Designing a minibinder against a TIGR01777 family protein

A tryptophan, with its broad ring and hydrogen-bonding nitrogen, stands out in a largely hydrophobic site on our target, a TIGR01777 family protein from Thermodesulfobacteriota.

Here is the target: MKKIFVIGGTGFIGSHLISKLLKEDFEIYVLARNKEKAKKIPSPCKVVFGDPTKEGDWQTQLNTADIVINLAGQNIFSRWNENYKKLILESRVKSTENIVSSLKNGAFLINAGAIGYYGDKGETLVTEDSSPGDDFLAKVCIEWEKSALKAKEKRGKVIITRFGIVLGKGGMLSKILPIFKWGLGGTLGKGNQWFSWIHIDDLVSAILFLIKNEKEGIYNFVSPNPVTNKEFTKTLGNILKRPTFFRVPIFVMKLFFGEVANAITSSIKAYPKNLLSAGFNFKFENIKSALENLIKETL

And here is the starting minibinder, 77 residues long: GYSDEEDKKNKKEIEKLLKEYMEKAFEKIEKHPEDDDNDDILNNIVDLALEANDPKVSLKDVIKKIKEAIKEVKAKL

The predicted pose of the binder on its target:
Amino acid sequence: MKKIFVIGGTGFIGSHLISKLLKEDFEIYVLARNKEKAKKIPSPCKVVFGDPTKEGDWQTQLNTADIVINLAGQNIFSRWNENYKKLILESRVKSTENIVSSLKNGAFLINAGAIGYYGDKGETLVTEDSSPGDDFLAKVCIEWEKSALKAKEKRGKVIITRFGIVLGKGGMLSKILPIFKWGLGGTLGKGNQWFSWIHIDDLVSAILFLIKNEKEGIYNFVSPNPVTNKEFTKTLGNILKRPTFFRVPIFVMKLFFGEVANAITSSIKAYPKNLLSAGFNFKFENIKSALENLIKETL
Amino acid sequence: GYSDEEDKKNKKEIEKLLKEYMEKAFEKIEKHPEDDDNDDILNNIVDLALEANDPKVSLKDVIKKIKEAIKEVKAKL
């Protein structure tokens, strides 16, 4: 039975991942910052207390793990000042450095990333071979990946998962769905920007697929069929049978969604070249079927 | 409980009020982008929309909450 140590396991993605992992033959440890977060961790998972941005006793337990999944990041919905930018960068880089320093020999590291790595590329289709962007969040993604890749120099295999916009029973969709249900949904600006998305079930299945097949490298975690914001908005409205005439100013979205807004307001047309080449089969390739599934199951 | 006709009336009122609240909130945020409470206002729009979709919640209570939220935002314009 392999040991998995999860950082960020109490968040939106982490909780879905743990549910998937519990159906497999793994011994699962989950890092929790405090007792309130620990309440979200299901049995039979084992709780380890600690702050991944700080050295501590949690690193001793992490050192016993065969597989480490790092989803740690601080998602702060506040104004973009220098303190906020420092917090975004430090929460990811410091956590990843502390994790990497504690890996045992031969451990697999699966480290979260984001398609924000690419920056705004307009209409250009990007794959894992494409150059990074040069905006602040692209620089955060670059440093985040750089910190994780240090594990290759020391001990083991590294997988970088560049997440697109994750659609599930949480995250962005849980915030916009109530508004769309009241007929107050709409596009961001003109709505021409590309929206590279992934269904939460495909995201967690792809992580498990990469672990089971002992893959490594960099993977875009996106559906092979990105859509424009306009197409996403129209599709969601049609499923809910509600109008989508309400145009949301881009500055409001950035205030409201923080880091997620960067992926929504930038035009990033990402393609999952490496997942497809590895043989992963998406369950939800099309935005309509993905949204129908999520809306049906939640309401 | 409610009649179907009373529920339809209350839902139409909520839709009108949520639209007004969103419009006034966006206006306030555009005029005062540095205000500390802008994030709280945006989150409250979502919270009220979500509450209004809850079948266990009184629609009349949600109407009162939205009206109060509109008054508070208008005072900050």

All structures and effects on binding are computational judgments from a structure prediction model, not measurements.

That tryptophan is target Trp182, initially surrounded by Lys11, Ile14, Glu15 and Leu18 from binder helix 1 and Ala49, Ala52 and Asn53 from helix 2. Each candidate carries mutations in the binder and is compared with its parent, the best design so far.

Which label fits Glu15→Asp + Leu18→Phe: beneficial, detrimental or neutral?

Result: Detrimental, by prediction. In the parent, both residues rest against target Trp182, and Glu15 forms a salt bridge with target Arg242. The candidate cannot be placed reliably. A shorter acid may miss the arginine, or a bulky ring may crowd the tryptophan, but we cannot separate the two effects.

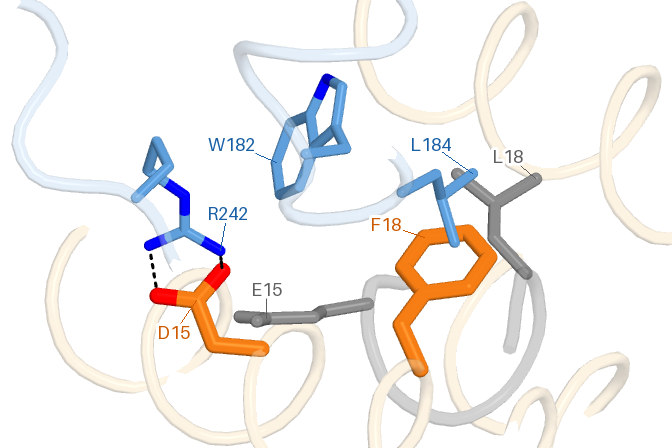
Glu15→Asp + Leu18→Phe, with old side chains in gray, new ones in orange, and target Trp182, Leu184 and Arg242 in blue. Throughout, dashed lines are the polar contacts of just the one model drawn; some don't hold up in repeat predictions, and the text doesn't count them.

If we make Met22→Ile, does binding suffer?

Result: Yes, predicted binding suffers. Met22, on helix 1, lies against target Ile179, Leu184 and Phe246, and with isoleucine no dependable complex emerges. Both side chains are hydrophobic, so methionine's reach and flexibility probably matter.

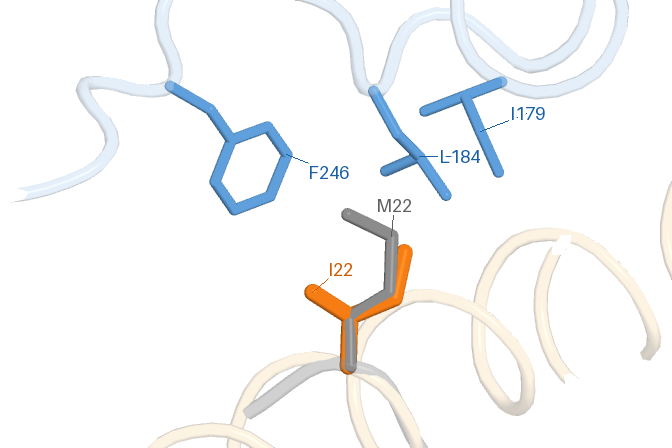
Met22→Ile beside target Ile179, Leu184 and Phe246.

Does Ile29→Met favor or disfavor binding?

Result: It does neither in the model. Ile29, on helix 1, touches target Phe251 and Leu255, while methionine keeps only Leu255. This position seems to tolerate some change in hydrophobic shape. We keep the parent.

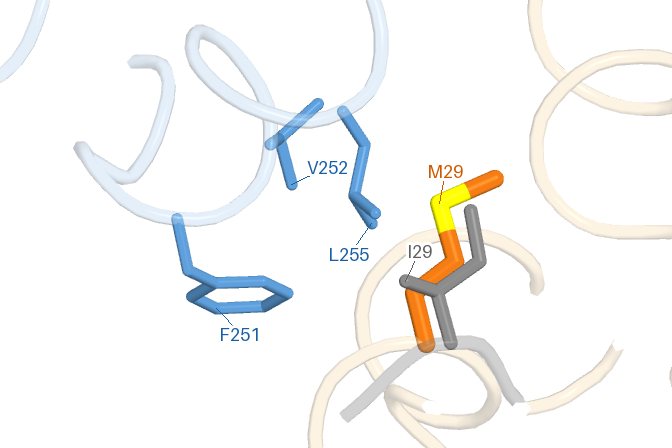
Ile29→Met with target Phe251, Val252 and Leu255.

Is Phe26→Ile + Ala52→Leu predicted to strengthen or weaken binding?

Result: Predicted to weaken it. Phe26, on helix 1, covers target Phe246, Pro249 and Val252, while Ala52 meets target Trp182. The candidate's position on the target is uncertain. Removing the ring could leave a gap and enlarging the alanine could cause crowding, though this pair cannot tell us which matters.

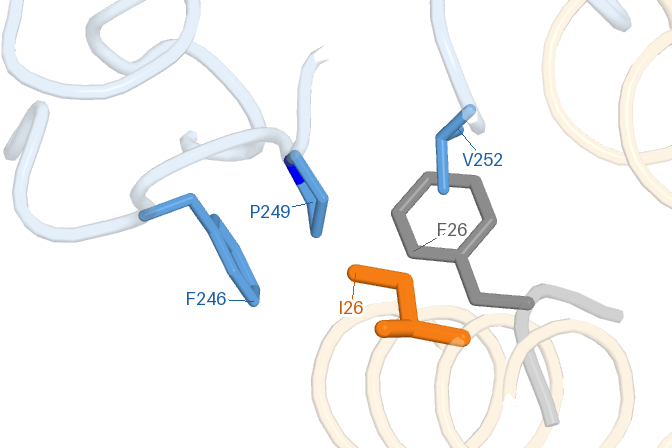
Phe26→Ile facing target Phe246, Pro249 and Val252.

Would you call Glu15→Val + Ala52→Glu beneficial, detrimental or neutral?

Result: Detrimental, as computed. Both positions border target Trp182 in the parent, and the candidate offers no trustworthy contacts to inspect. Valine cannot keep the salt bridge to target Arg242, and glutamate may bring unwelcome bulk and charge beside the tryptophan. Either could contribute.

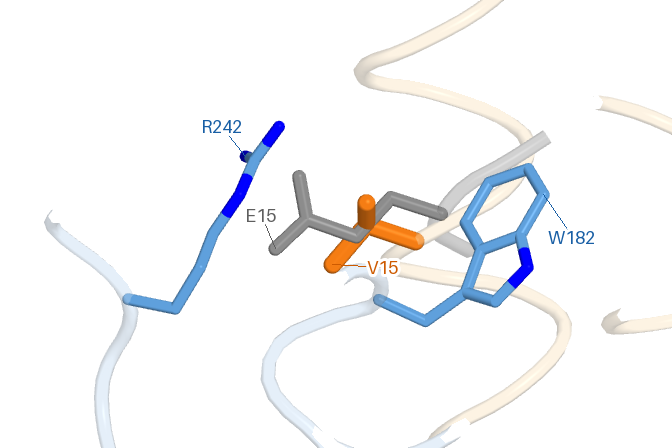
Glu15→Val near target Trp182 and Arg242.

Would binding suffer with Leu18→Met?

Result: Yes, it is expected to suffer. Leu18 presses on target Trp182 from helix 1, and the methionine version finds no convincing fit. Perhaps leucine's compact, branched end supports the ring better than a flexible chain does.

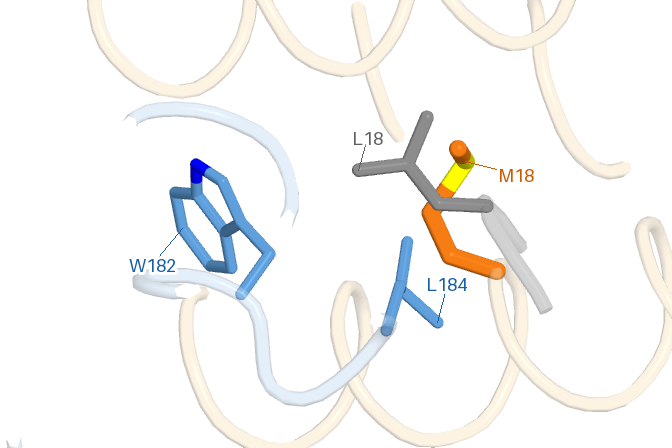
Leu18→Met alongside target Trp182 and Leu184.

What about Leu42→Val: does it favor or disfavor binding?

Result: It disfavors modelled binding. From helix 2, Leu42 reaches target Val252, Leu255 and Phe256. With valine the bound arrangement is unresolved, but a side chain one carbon shorter plausibly falls short of this hydrophobic cluster.

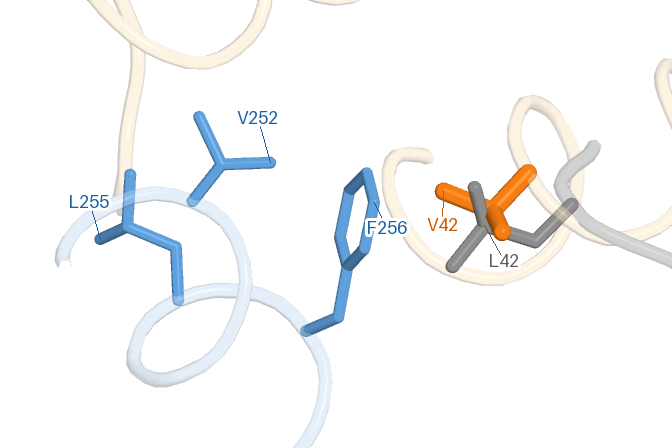
Leu42→Val opposite target Val252, Leu255 and Phe256.

Should Ala52→Leu, on its own, strengthen or weaken binding?

Result: It is predicted to weaken it. Alanine's methyl group sits against target Trp182, and leucine yields no reliable complex, suggesting there is little room. This mutation is harmful even without Phe26→Ile, so the separate effect of that earlier partner remains unknown.

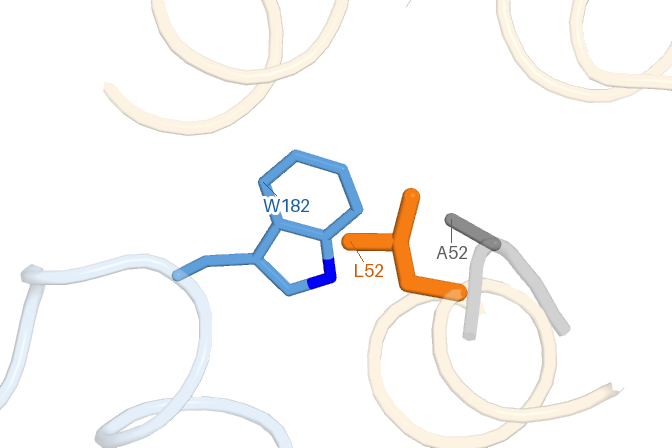
Ala52→Leu, laid onto the parent's pose, next to target Trp182.

Is Met22→Leu beneficial, detrimental or neutral?

Result: The prediction is detrimental. As with isoleucine, the binder cannot be positioned with confidence. Both branched replacements fare worse, which suggests that the surface formed by target Ile179, Leu184 and Phe246 suits a long, unbranched chain. Our parent is still the starting design.

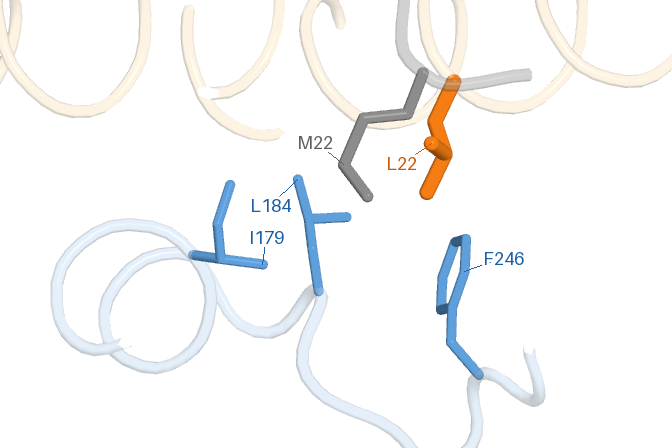
Met22→Leu among target Ile179, Leu184 and Phe246.

If Asp39→Tyr is made, does binding suffer?

Result: No, predicted binding improves greatly. Asp39, on helix 2, only grazes target Ser78 and Leu255. Tyrosine lies against target Ser78, Arg79 and Phe256 and hydrogen-bonds to the backbone of target Phe77. Its ring and hydroxyl apparently bridge a hydrophobic helix and a neighboring loop in a way the short acid cannot. This candidate becomes the parent.

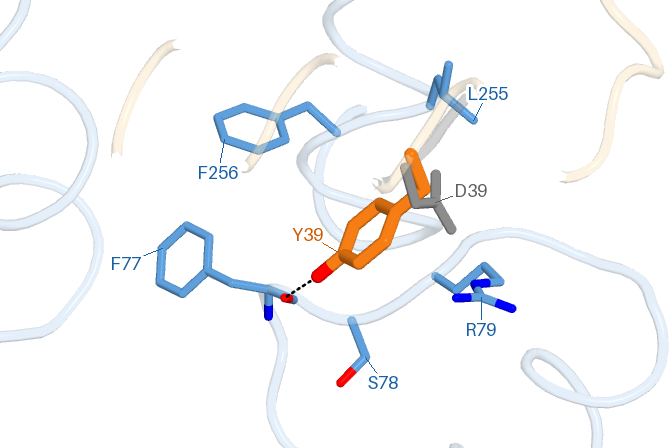
Asp39→Tyr with target Phe77, Ser78, Arg79, Leu255 and Phe256.

Would you say Leu50→Asp favors or disfavors binding?

Result: It favors binding in the model. Both side chains touch target Pro178 from helix 2. Elsewhere, binder Val46 gains contact with that proline, while binder Glu15 leaves target Trp182 and binder Tyr39 leaves target Arg79. These shifts do not clearly explain the gain. We carry Asp50 forward.

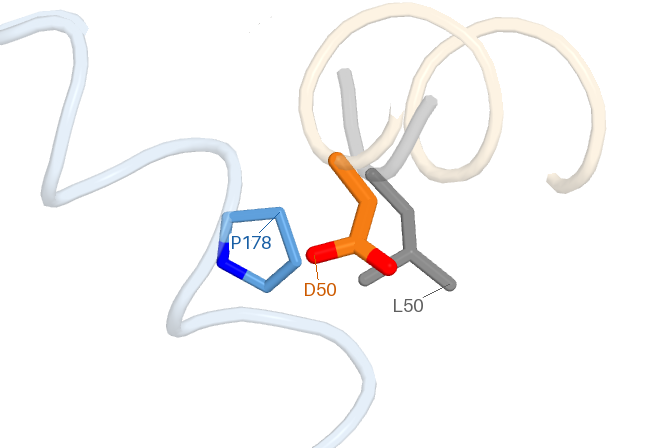
Leu50→Asp beside target Pro178.

Do you expect Glu15→Tyr + Ala52→Gly to strengthen or weaken binding?

Result: The pair is predicted to strengthen it. Position 15 trades its salt bridge with target Arg242 for packing against target Trp182 and Leu184. Gly52 scarcely reaches the tryptophan, and binder Asn53 gains a hydrogen bond to the backbone of target Pro178. The aromatic ring may cover this hydrophobic surface better while glycine lets helix 2 settle closer, but neither is tested alone. Both pass into the new parent.

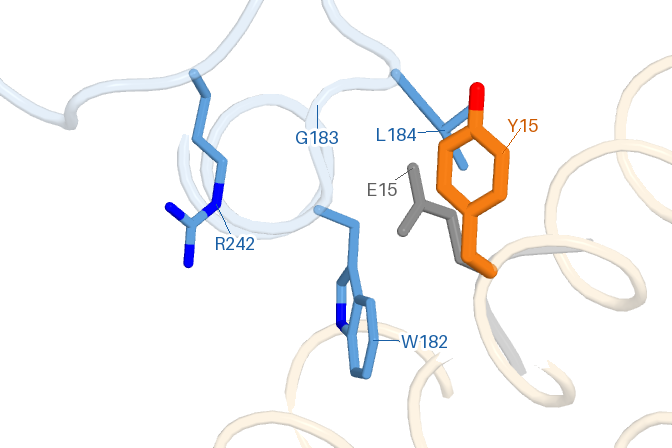
Glu15→Tyr near target Trp182, Gly183, Leu184 and Arg242.

How would you label Leu42→Tyr: beneficial, detrimental or neutral?

Result: Strongly detrimental, by prediction. Tyrosine gives up leucine's contacts with target Val252, Leu255 and Phe256, instead touching target Ile179 and hydrogen-bonding to the backbone of target Lys175. Binder Phe26 loses target Pro249, and binder Ile29 and Glu30 lose target Phe251. New contacts, including a hydrogen bond from binder Tyr39 to the backbone of target Phe77, do not compensate. With valine seemingly too short and tyrosine too large, we keep leucine.

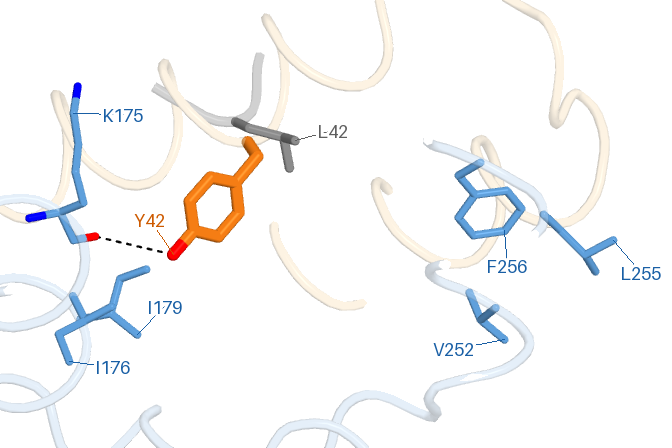
Leu42→Tyr amid target Lys175, Ile176, Ile179, Val252, Leu255 and Phe256.

Would Ile45→Thr make binding suffer?

Result: Yes, computed binding suffers badly. Ile45, on helix 2, only brushes target Ile179, whereas threonine makes fuller contact, so the contacts do not explain the loss. Threonine might bury a polar hydroxyl or unsettle the binder's own helices. Isoleucine stays.

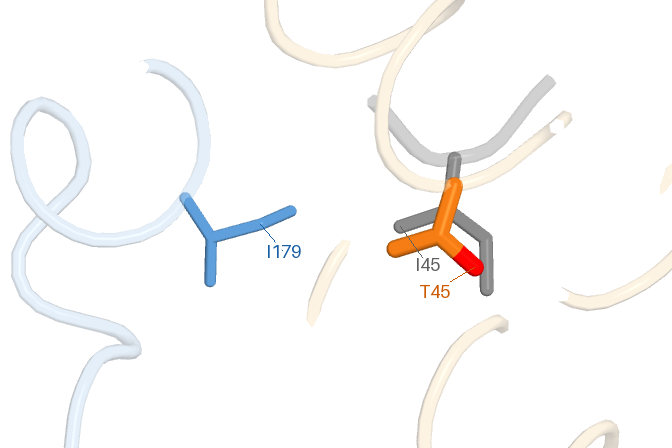
Ile45→Thr next to target Ile179.

The best design overall therefore carries Glu15→Tyr + Asp39→Tyr + Leu50→Asp + Ala52→Gly. It is predicted to bind far better than the start, and its interface is modelled with confidence.

Its sequence is: GYSDEEDKKNKKEIYKLLKEYMEKAFEKIEKHPEDDDNYDILNNIVDLADEGNDPKVSLKDVIKKIKEAIKEVKAKL

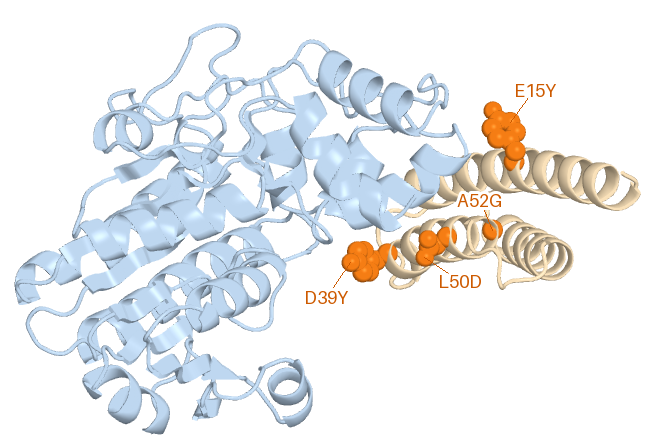
The final complex, with the target in pale blue, the binder in pale orange, and side chains that differ from the start as orange spheres.

What, then, does this target want from a binder? The predictions favor enclosing target Trp182 with binder Lys11, Ile14, Tyr15 and Leu18, supported by hydrogen bonds from Ala49 and Asn53. Tyrosine at binder position 15 is favored together with glycine at 52. Along the adjoining hydrophobic surface, the predictions favor flexible methionine at 22 and medium-sized leucine at 42, with binder Phe26 covering target Phe246, Pro249 and Val252. Position 29 accepts isoleucine or methionine.

The largest predicted gain comes from tyrosine at binder position 39. In the final complex it still meets target Phe256 but hydrogen-bonds to target Lys175, so its ring contact seems steadier than its choice of polar partner. Aspartate at 50 and isoleucine at 45 are also preferred, for less clear reasons. The predictions argue against bulk at 52, branching at 22, methionine at 18, shrinking or enlarging 42, and threonine at 45. On this surface, the shape of a side chain appears to matter as well as its hydrophobicity.